A nanobody against a Moraxellaceae toluene tolerance protein

We start with a nanobody of 126 residues, modelled against the toluene tolerance protein of a Moraxellaceae bacterium.

The target sequence is: MSDMLASDGNCLRLSGAITYDNADAVCADGIAVLEQAATAVVVDLTGLTSASSLTVAVLLRWARTAAARGYQLQLTNVPERCRAIARVSGLAEALPEV

The starting nanobody is: QVQLQESGGGLVQAGGSLTLSCAVSGLTDSIKGMGWFRQAPGKEREFVAAILWSSGLPYYTDSVKGRFTISRDNAKNTVFLQMNSLKPEDTAVYYCAAARTRYLSSLLKEETYDYWGQGTQVTVSS

Backbone model:
């Protein structure tokens, strides 16, 4: 089983599926990365194979972590379903795409 | 069965640098993360740094962040700890450890690690 998070410069790549079984651990790992980051981080979702409210909840927690460190978390390659969920939940501005 | 062997410890002046190595041997297929811990005289063993084996994603305790770098060479099954700008407070026995968890956040905890090295002494003189 490969790691779900990888770093490439200032980019945090999330791959695989976020499930009820792994969501807390994946969330905590992203928080740890964001707290260690020297510069603003962009989250790349190209490898993400799940798109649910659980996925959006994890991203929102990461966004709050980034905001606490003084920058706005940005996303790239957002799955259409994640974008749709964020929009209908009123969270689109909290999860800006680049 | 997994064996860990640290090397690279020694005596160094404050402000100096050392590189620790940890060679991993045996049945290593299940190893997903590696960590460094240290124990100063009269103190409890404390977390220093961890790295996910596959992605290379690292994490550091606050007191070493910016001065220490953890890295790995997957081809040689070796983990390194580059220690720069050493301070007398860094004096300790340094232990390498290996874990089966693929989650970085779990690697901060001593109890997560299944395999431990014997330790190598690092002494930083003022």
């Amino acid at each position: 089983m490969s790691d779900m998070l990888a770093s490439d410069g200032n980019c945090l790549r999330l791959s695989g599926a976020i499930t009820y079984d792994n969501a807390d651990a994946v969330c905590a790992d992203g928080i740890a990365v964001l707290e260690q980051a020297a510069t603003a981080v962009v989250v790349d979702l190209t490898g993400l194979t799940s798109a649910s409210s659980l996925t959006v909840a994890v991203l929102l927690r990461w966004a709050r972590t980034a905001a606490a460190r003084g920058y706005q978390l940005q996303l790239t390659n957002v799955p259409e379903r994640c974008r749709a969920i964020a929009r209908v939940s009123g969270l689109a501005e909290a999860l800006p795409e680049v | 069965q997994v064996q860990l062997q640290e090397s690279g410890g020694g005596l160094v002046q404050a402000g100096g640098s050392l590189t620790l190595s940890c060679a991993v041997s045996g049945l290593t297929d299940s190893i997903k993360g590696m960590g460094w811990f240290r124990q100063a005289p009269g103190k409890e063993r404390e977390f220093v740094a961890a790295i996910l084996w596959s992605s290379g994603l690292p994490y550091y305790t606050d007191s070493v962040k910016g001065r220490f770098t953890i890295s790995r060479d997957n081809a040689k099954n070796t983990v390194f700890l580059q220690m720069n700008s050493l301070k007398p407070e860094d004096t300790a026995v340094y232990y390498c450890a290996a874990a089966r968890t693929r989650y970085l956040s779990s690697l901060l905890k001593e109890e997560t690690y299944d395999y431990w090295g014997q330790g190598t002494q690092v002494t930083v003189s003022s």

Numbering runs sequentially along each chain and follows no antibody scheme. The nanobody sits across the target's N-terminal loop, a short strand and one face of a helix. In CDR2, Leu52 rests against target Asp3, Ser55 hydrogen bonds to Asp3 and the backbone of Leu5, Leu57 lies between strand and helix, and Tyr59 leans on the helix. The backbone of framework residue Tyr60 bonds to target Gln36. In CDR3, Arg102 touches target Met1, while Tyr103, Leu104 and Ser105 gather around target Asp29.

Each effect we discuss is judged from a predicted interface, so structures and outcomes alike are computed, not measured. Every design is made from, and compared with, the best one so far, which we call the template.

Design 1. We change glycine 33 to alanine and leucine 57 to phenylalanine, and the design comes out far behind in the prediction. In the template, Gly33 of CDR1 has no lasting contact, while Leu57 fits against target Leu5, Ser7 and Val33. The variant has no reliable placement. A ring may be too bulky there, or the added methyl group may strain CDR1; we cannot separate the two.

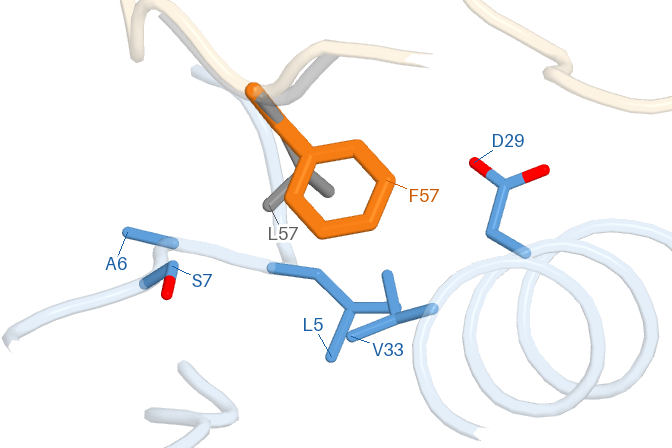
Leucine 57 to phenylalanine, overlaid on the template's pose near target Leu5, Ser7 and Val33, with the old side chain gray, the new one orange and target residues blue. Dashes in these pictures mark polar contacts in a single prediction; the description keeps to bonds found in a majority of the models.

Design 2. Tyrosine 59 to leucine, together with tyrosine 103 to phenylalanine, lands far behind. Tyr59 normally covers target Ala32 and Gln36, and Tyr103 covers Ala25 and Asp29. With one ring and both hydroxyl groups gone, no convincing complex emerges, and either mutation could be responsible.

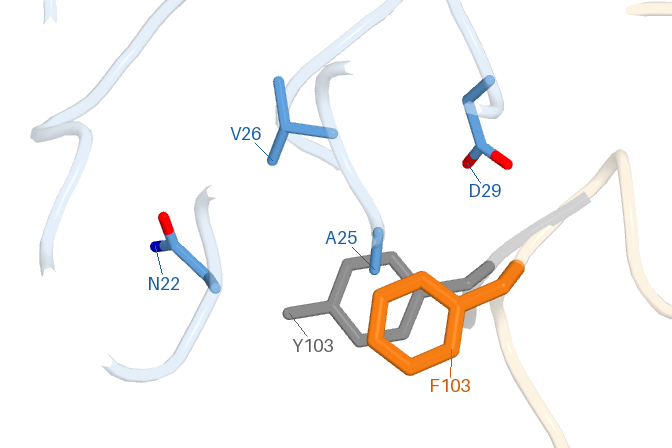
Tyrosine 103 to phenylalanine, with target Asn22, Ala25, Val26 and Asp29.

Design 3. Now we change tyrosine 59 to tryptophan and tyrosine 103 to tryptophan, and the prediction puts the pair far behind. Both positions stay aromatic, yet their contacts along the target helix give way to an uncertain pose. Perhaps at least one site lacks room for the larger ring.

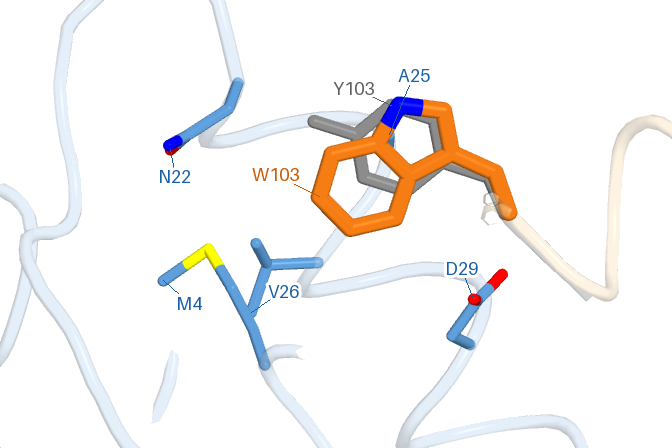
Tyrosine 103 to tryptophan, with target Met4, Asn22, Ala25, Val26 and Asp29.

Design 4. Tyrosine 103 to asparagine, on its own, comes out far behind. A short polar amide replaces the ring that lies over target Ala25 and Asp29, and the nanobody no longer docks with any certainty. Since this is a single mutation, we can infer that position 103 matters, probably because it supplies a broad packing surface.

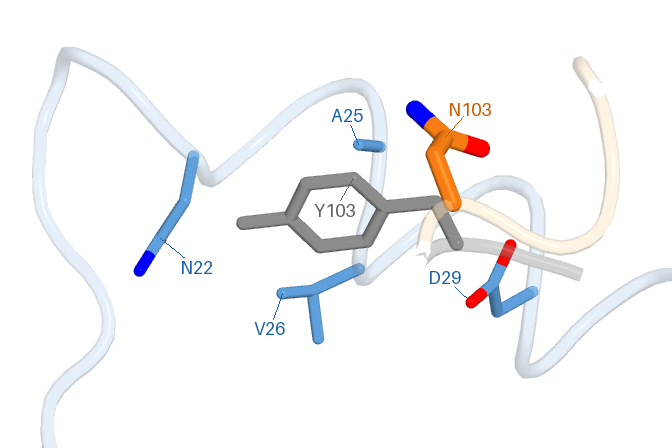
Tyrosine 103 to asparagine, overlaid on the template's pose beside target Asn22, Ala25, Val26 and Asp29.

Design 5. With serine 106 to arginine, the design comes out ahead in the prediction. This CDR3 serine has no regular partner on the target, and the arginine only grazes Ala25. So light a touch hardly explains the gain, although a positive charge may suit this acidic part of the target. Arg106 joins the template.

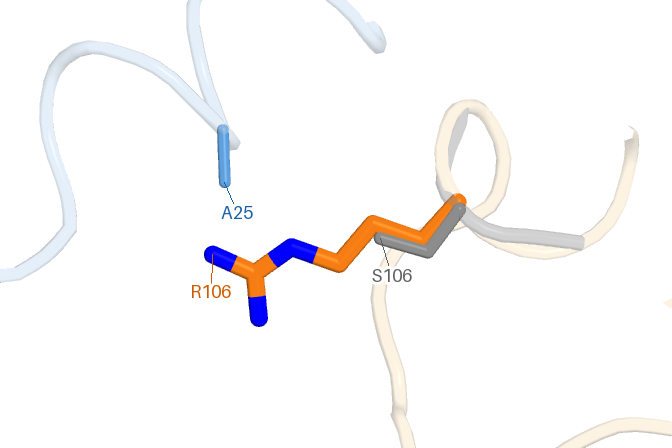
Serine 106 to arginine, with target Ala25.

Design 6. Serine 54 to asparagine comes out about level with the template. The CDR2 serine brushes target Met1, Ser2 and Asp3. The asparagine hydrogen bonds to the backbone of Met1, and the nanobody's Arg102 gains a bond to the backbone of Ser2. Chain ends are often mobile, which may be why these bonds bring no clear benefit. We keep Ser54.

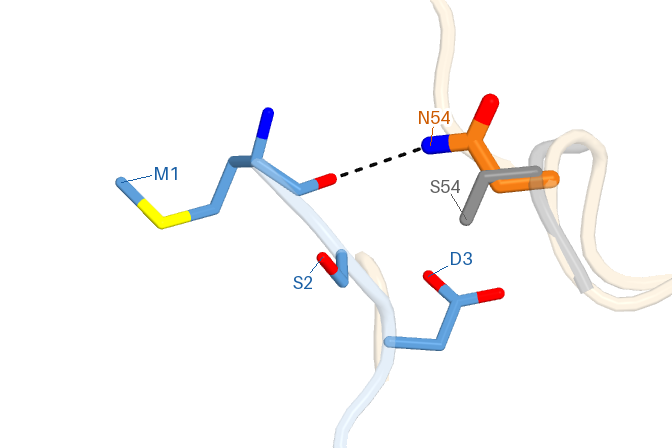
Serine 54 to asparagine, with target Met1, Ser2 and Asp3.

Design 7. Next come tyrosine 103 to methionine and arginine 106 to tyrosine, which together fall far behind. The template has a ring on target Ala25 and Asp29 and an arginine skimming Ala25; the variant finds no dependable pose. The result fits a need for a ring at 103, but it also undoes the helpful arginine, so the cause stays open.

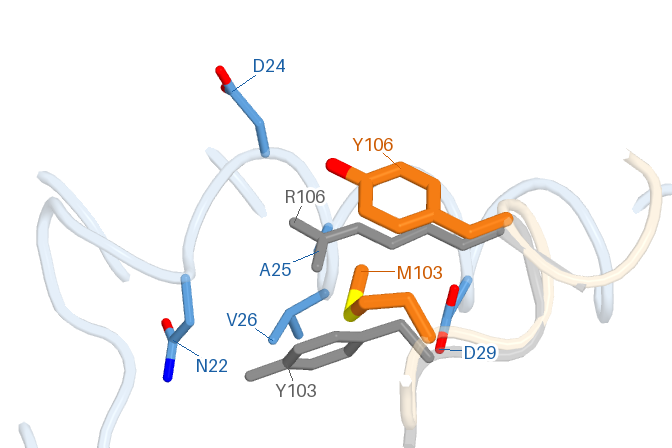
Tyrosine 103 to methionine and arginine 106 to tyrosine, overlaid on the template's pose near target Asp24, Ala25, Val26 and Asp29.

Design 8. We combine tyrosine 103 to tryptophan with serine 105 to alanine, and this design comes out ahead. Tryptophan keeps the contacts with target Ala25 and Asp29 and spreads onto Met4, Asn22 and Val26. Alanine gives up the serine's side-chain hydrogen bond and packing with Asp29, but retains the backbone bond and still rests on Ala28. Framework Lys65 also ends up near target Arg69, a potentially unfavorable meeting of like charges.

The wider ring is a plausible source of the gain, though neither mutation is tested alone. Both enter the template. Because Trp103 is accommodated here, Trp59 becomes the likelier culprit in design 3, although the backgrounds differ.

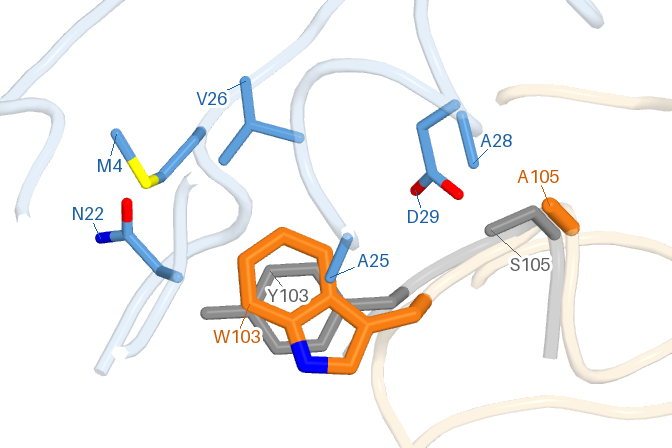
Tyrosine 103 to tryptophan and serine 105 to alanine, with target Met4, Asn22, Ala25, Val26, Ala28 and Asp29.

Design 9. Serine 55 to glycine plus arginine 106 to lysine leaves the design far behind in the prediction. Ser55 holds target Asp3 through both backbone and side chain, and also touches Ala6. Glycine removes the hydroxyl and may loosen the loop, while lysine keeps the charge of a residue that scarcely reaches Ala25. No credible pose results, and the serine is the more likely loss, though that is unproven.

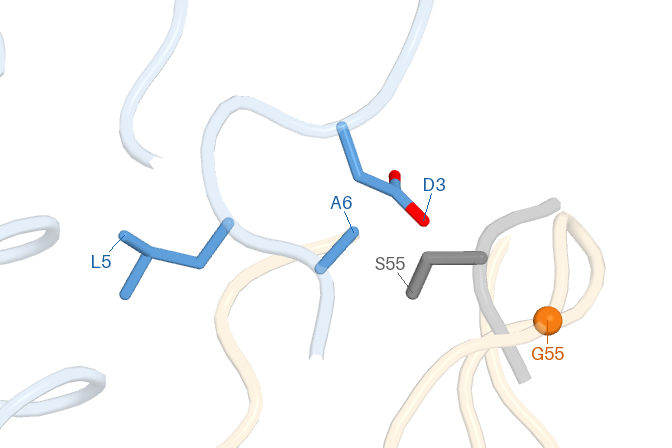
Serine 55 to glycine, overlaid on the template's pose beside target Asp3, Leu5 and Ala6.

Design 10. When we change leucine 104 to phenylalanine, the design comes out far behind. Leu104 bonds to target Asp29 through its backbone, which phenylalanine could do equally well in principle, yet the predicted complex becomes unreliable. The contacts do not explain this. A ring may disturb the shape of CDR3 that presents the backbone to Asp29.

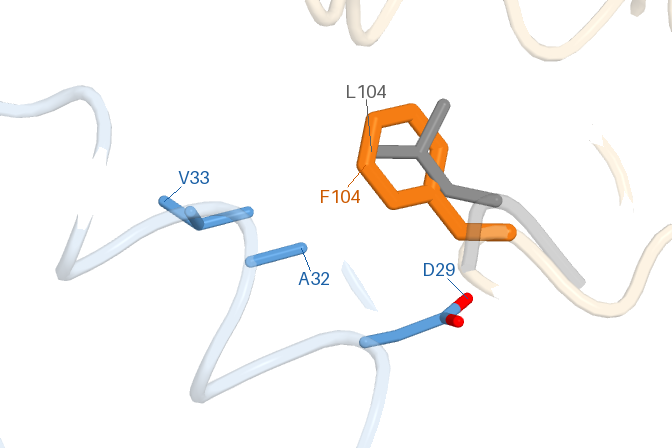
Leucine 104 to phenylalanine, overlaid on the template's pose near target Asp29, Ala32 and Val33.

Design 11. The prediction for leucine 52 to tyrosine with tyrosine 59 to phenylalanine is far behind the template. Leu52 sits against target Asp3, and Tyr59 against Ala32 and Gln36. One mutation adds bulk and the other removes a hydroxyl, and together they leave the docking unresolved. Crowding at 52 and a lost polar group at 59 are both possible reasons.

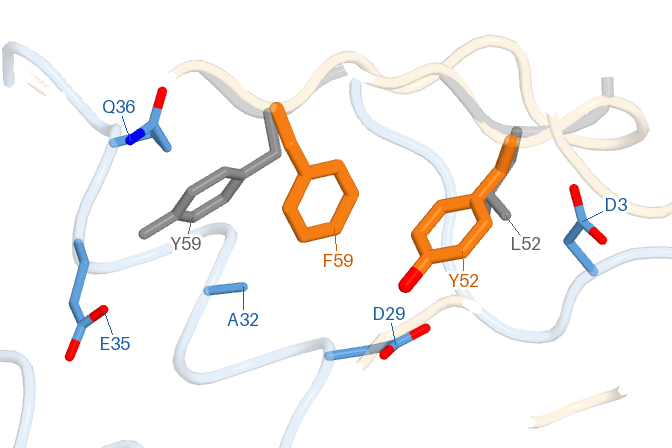
Tyrosine 59 to phenylalanine and leucine 52 to tyrosine, overlaid on the template's pose with target Asp3, Ala32, Glu35 and Gln36.

Design 12. Here we change leucine 104 to isoleucine and alanine 105 to serine, and the design comes out behind. Both backbone bonds to target Asp29 survive. Isoleucine adds packing against that residue, and serine recovers its own packing and side-chain bond there. More contact, then, need not mean a better prediction. Branching next to the backbone may strain the loop, or alanine may simply suit 105 better.

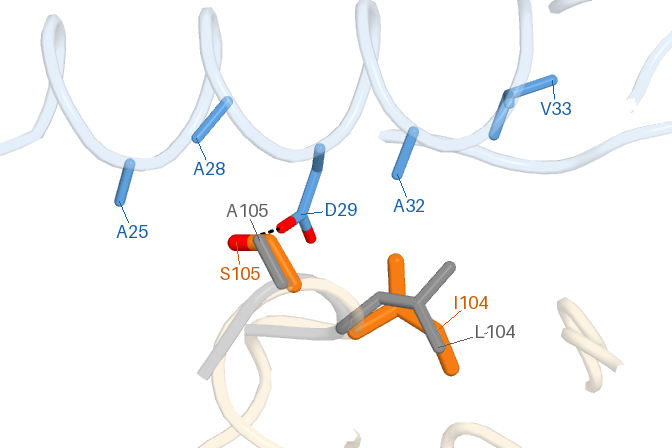
Alanine 105 to serine and leucine 104 to isoleucine, with target Ala25, Ala28, Asp29, Ala32 and Val33.

Design 13. Tryptophan 53 to arginine, paired with proline 58 to threonine, comes out ahead in the prediction. Position 53 has no persistent target contact before or after, and threonine 58 gains only a glancing one with Gln36. The differences lie mostly elsewhere: Leu57 adds target Ala6 and Tyr59 hydrogen bonds to target Glu35, while Leu52 leaves Asp3 and Trp103 leaves Met4. This suggests that CDR2 settles a little differently, though we cannot credit either mutation alone. Both go into the template.

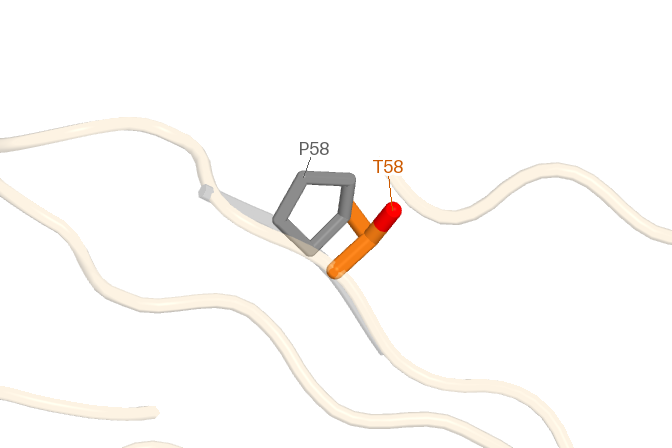
Proline 58 to threonine, with no target residue close enough to be drawn.

Design 14. We change leucine 57 to serine and arginine 106 to leucine, and the result is far behind. Leu57 now spans target Leu5, Ala6, Ser7 and Val33, a largely nonpolar patch that serine would cover poorly. Arg106, at the edge of Ala25, is lost as well. The pose becomes uncertain, and either change could contribute.

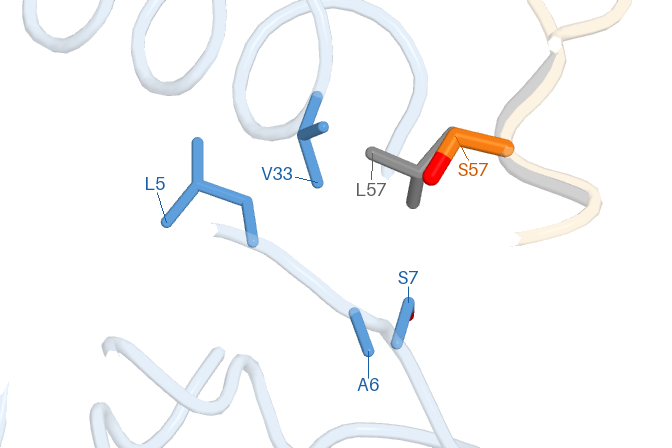
Leucine 57 to serine, overlaid on the template's pose among target Leu5, Ala6, Ser7 and Val33.

Design 15. Leucine 104 to tyrosine comes out far behind. Where leucine offers its backbone to target Asp29, tyrosine yields no trustworthy complex. With phenylalanine, that makes two single mutations suggesting that an aromatic ring fits badly here, with or without a hydroxyl.

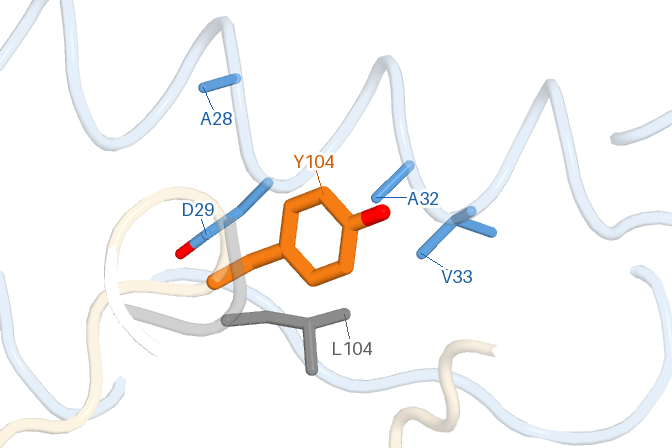
Leucine 104 to tyrosine, with target Ala28, Asp29, Ala32 and Val33.

Design 16. For lysine 32 to methionine, the prediction is essentially unchanged. Neither side chain at this CDR1 position keeps up a contact with the target, which probably explains why removing the charge matters so little. The template retains Lys32.

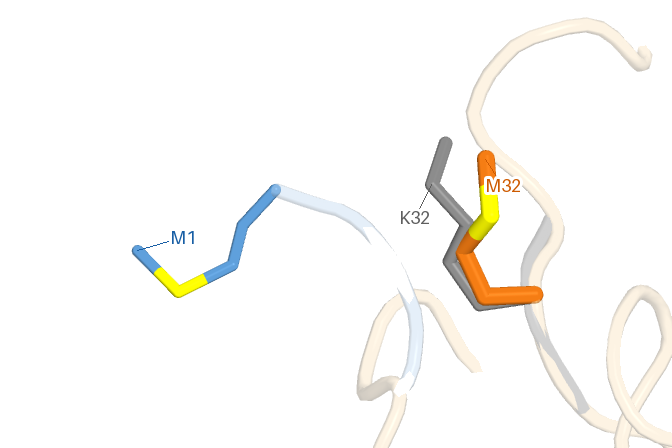
Lysine 32 to methionine, with target Met1.

The best overall is design 13, which carries Arg53, Thr58, Trp103, Ala105 and Arg106. It comes out far ahead of the start, with a confidently predicted interface.

Its sequence is: QVQLQESGGGLVQAGGSLTLSCAVSGLTDSIKGMGWFRQAPGKEREFVAAILRSSGLTYYTDSVKGRFTISRDNAKNTVFLQMNSLKPEDTAVYYCAAARTRWLARLLKEETYDYWGQGTQVTVSS

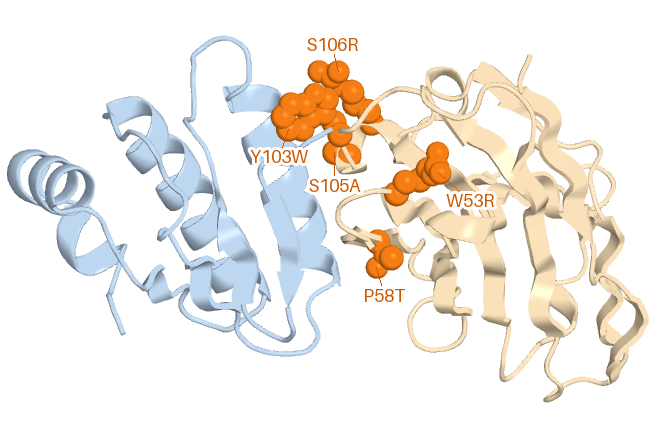
The whole final complex, with the target pale blue, the nanobody pale orange and the side chains that differ from the start as orange spheres.

So what does this target want? Along its helix, the predictions favor a large aromatic residue at nanobody position 103, with tryptophan covering target Asn22, Ala25, Val26 and Asp29. Beside it, the backbones of 104 and 105 bond to Asp29. Leucine is preferred at 104, and alanine serves at 105, where a side-chain hydrogen bond appears dispensable. Arginine improves on serine at 106 despite little direct contact.

In CDR2, the favored design keeps a small hydrogen-bonding serine at 55 for target Asp3, an aliphatic leucine at 57 between strand and helix, and a tyrosine at 59 that packs on Ala32 and Gln36 and bonds to Glu35. The backbone of Tyr60 holds Gln36 too. Every replacement at 55, 57 or 59 falls far behind, but always with a second mutation, so those preferences are less certain. Arg53 and Thr58 help as a pair, apparently indirectly.

The predictions argue most clearly against a small polar residue at 103 and an aromatic one at 104, and they give little reason to pursue extra hydrogen bonds to the tip of the target's N-terminus.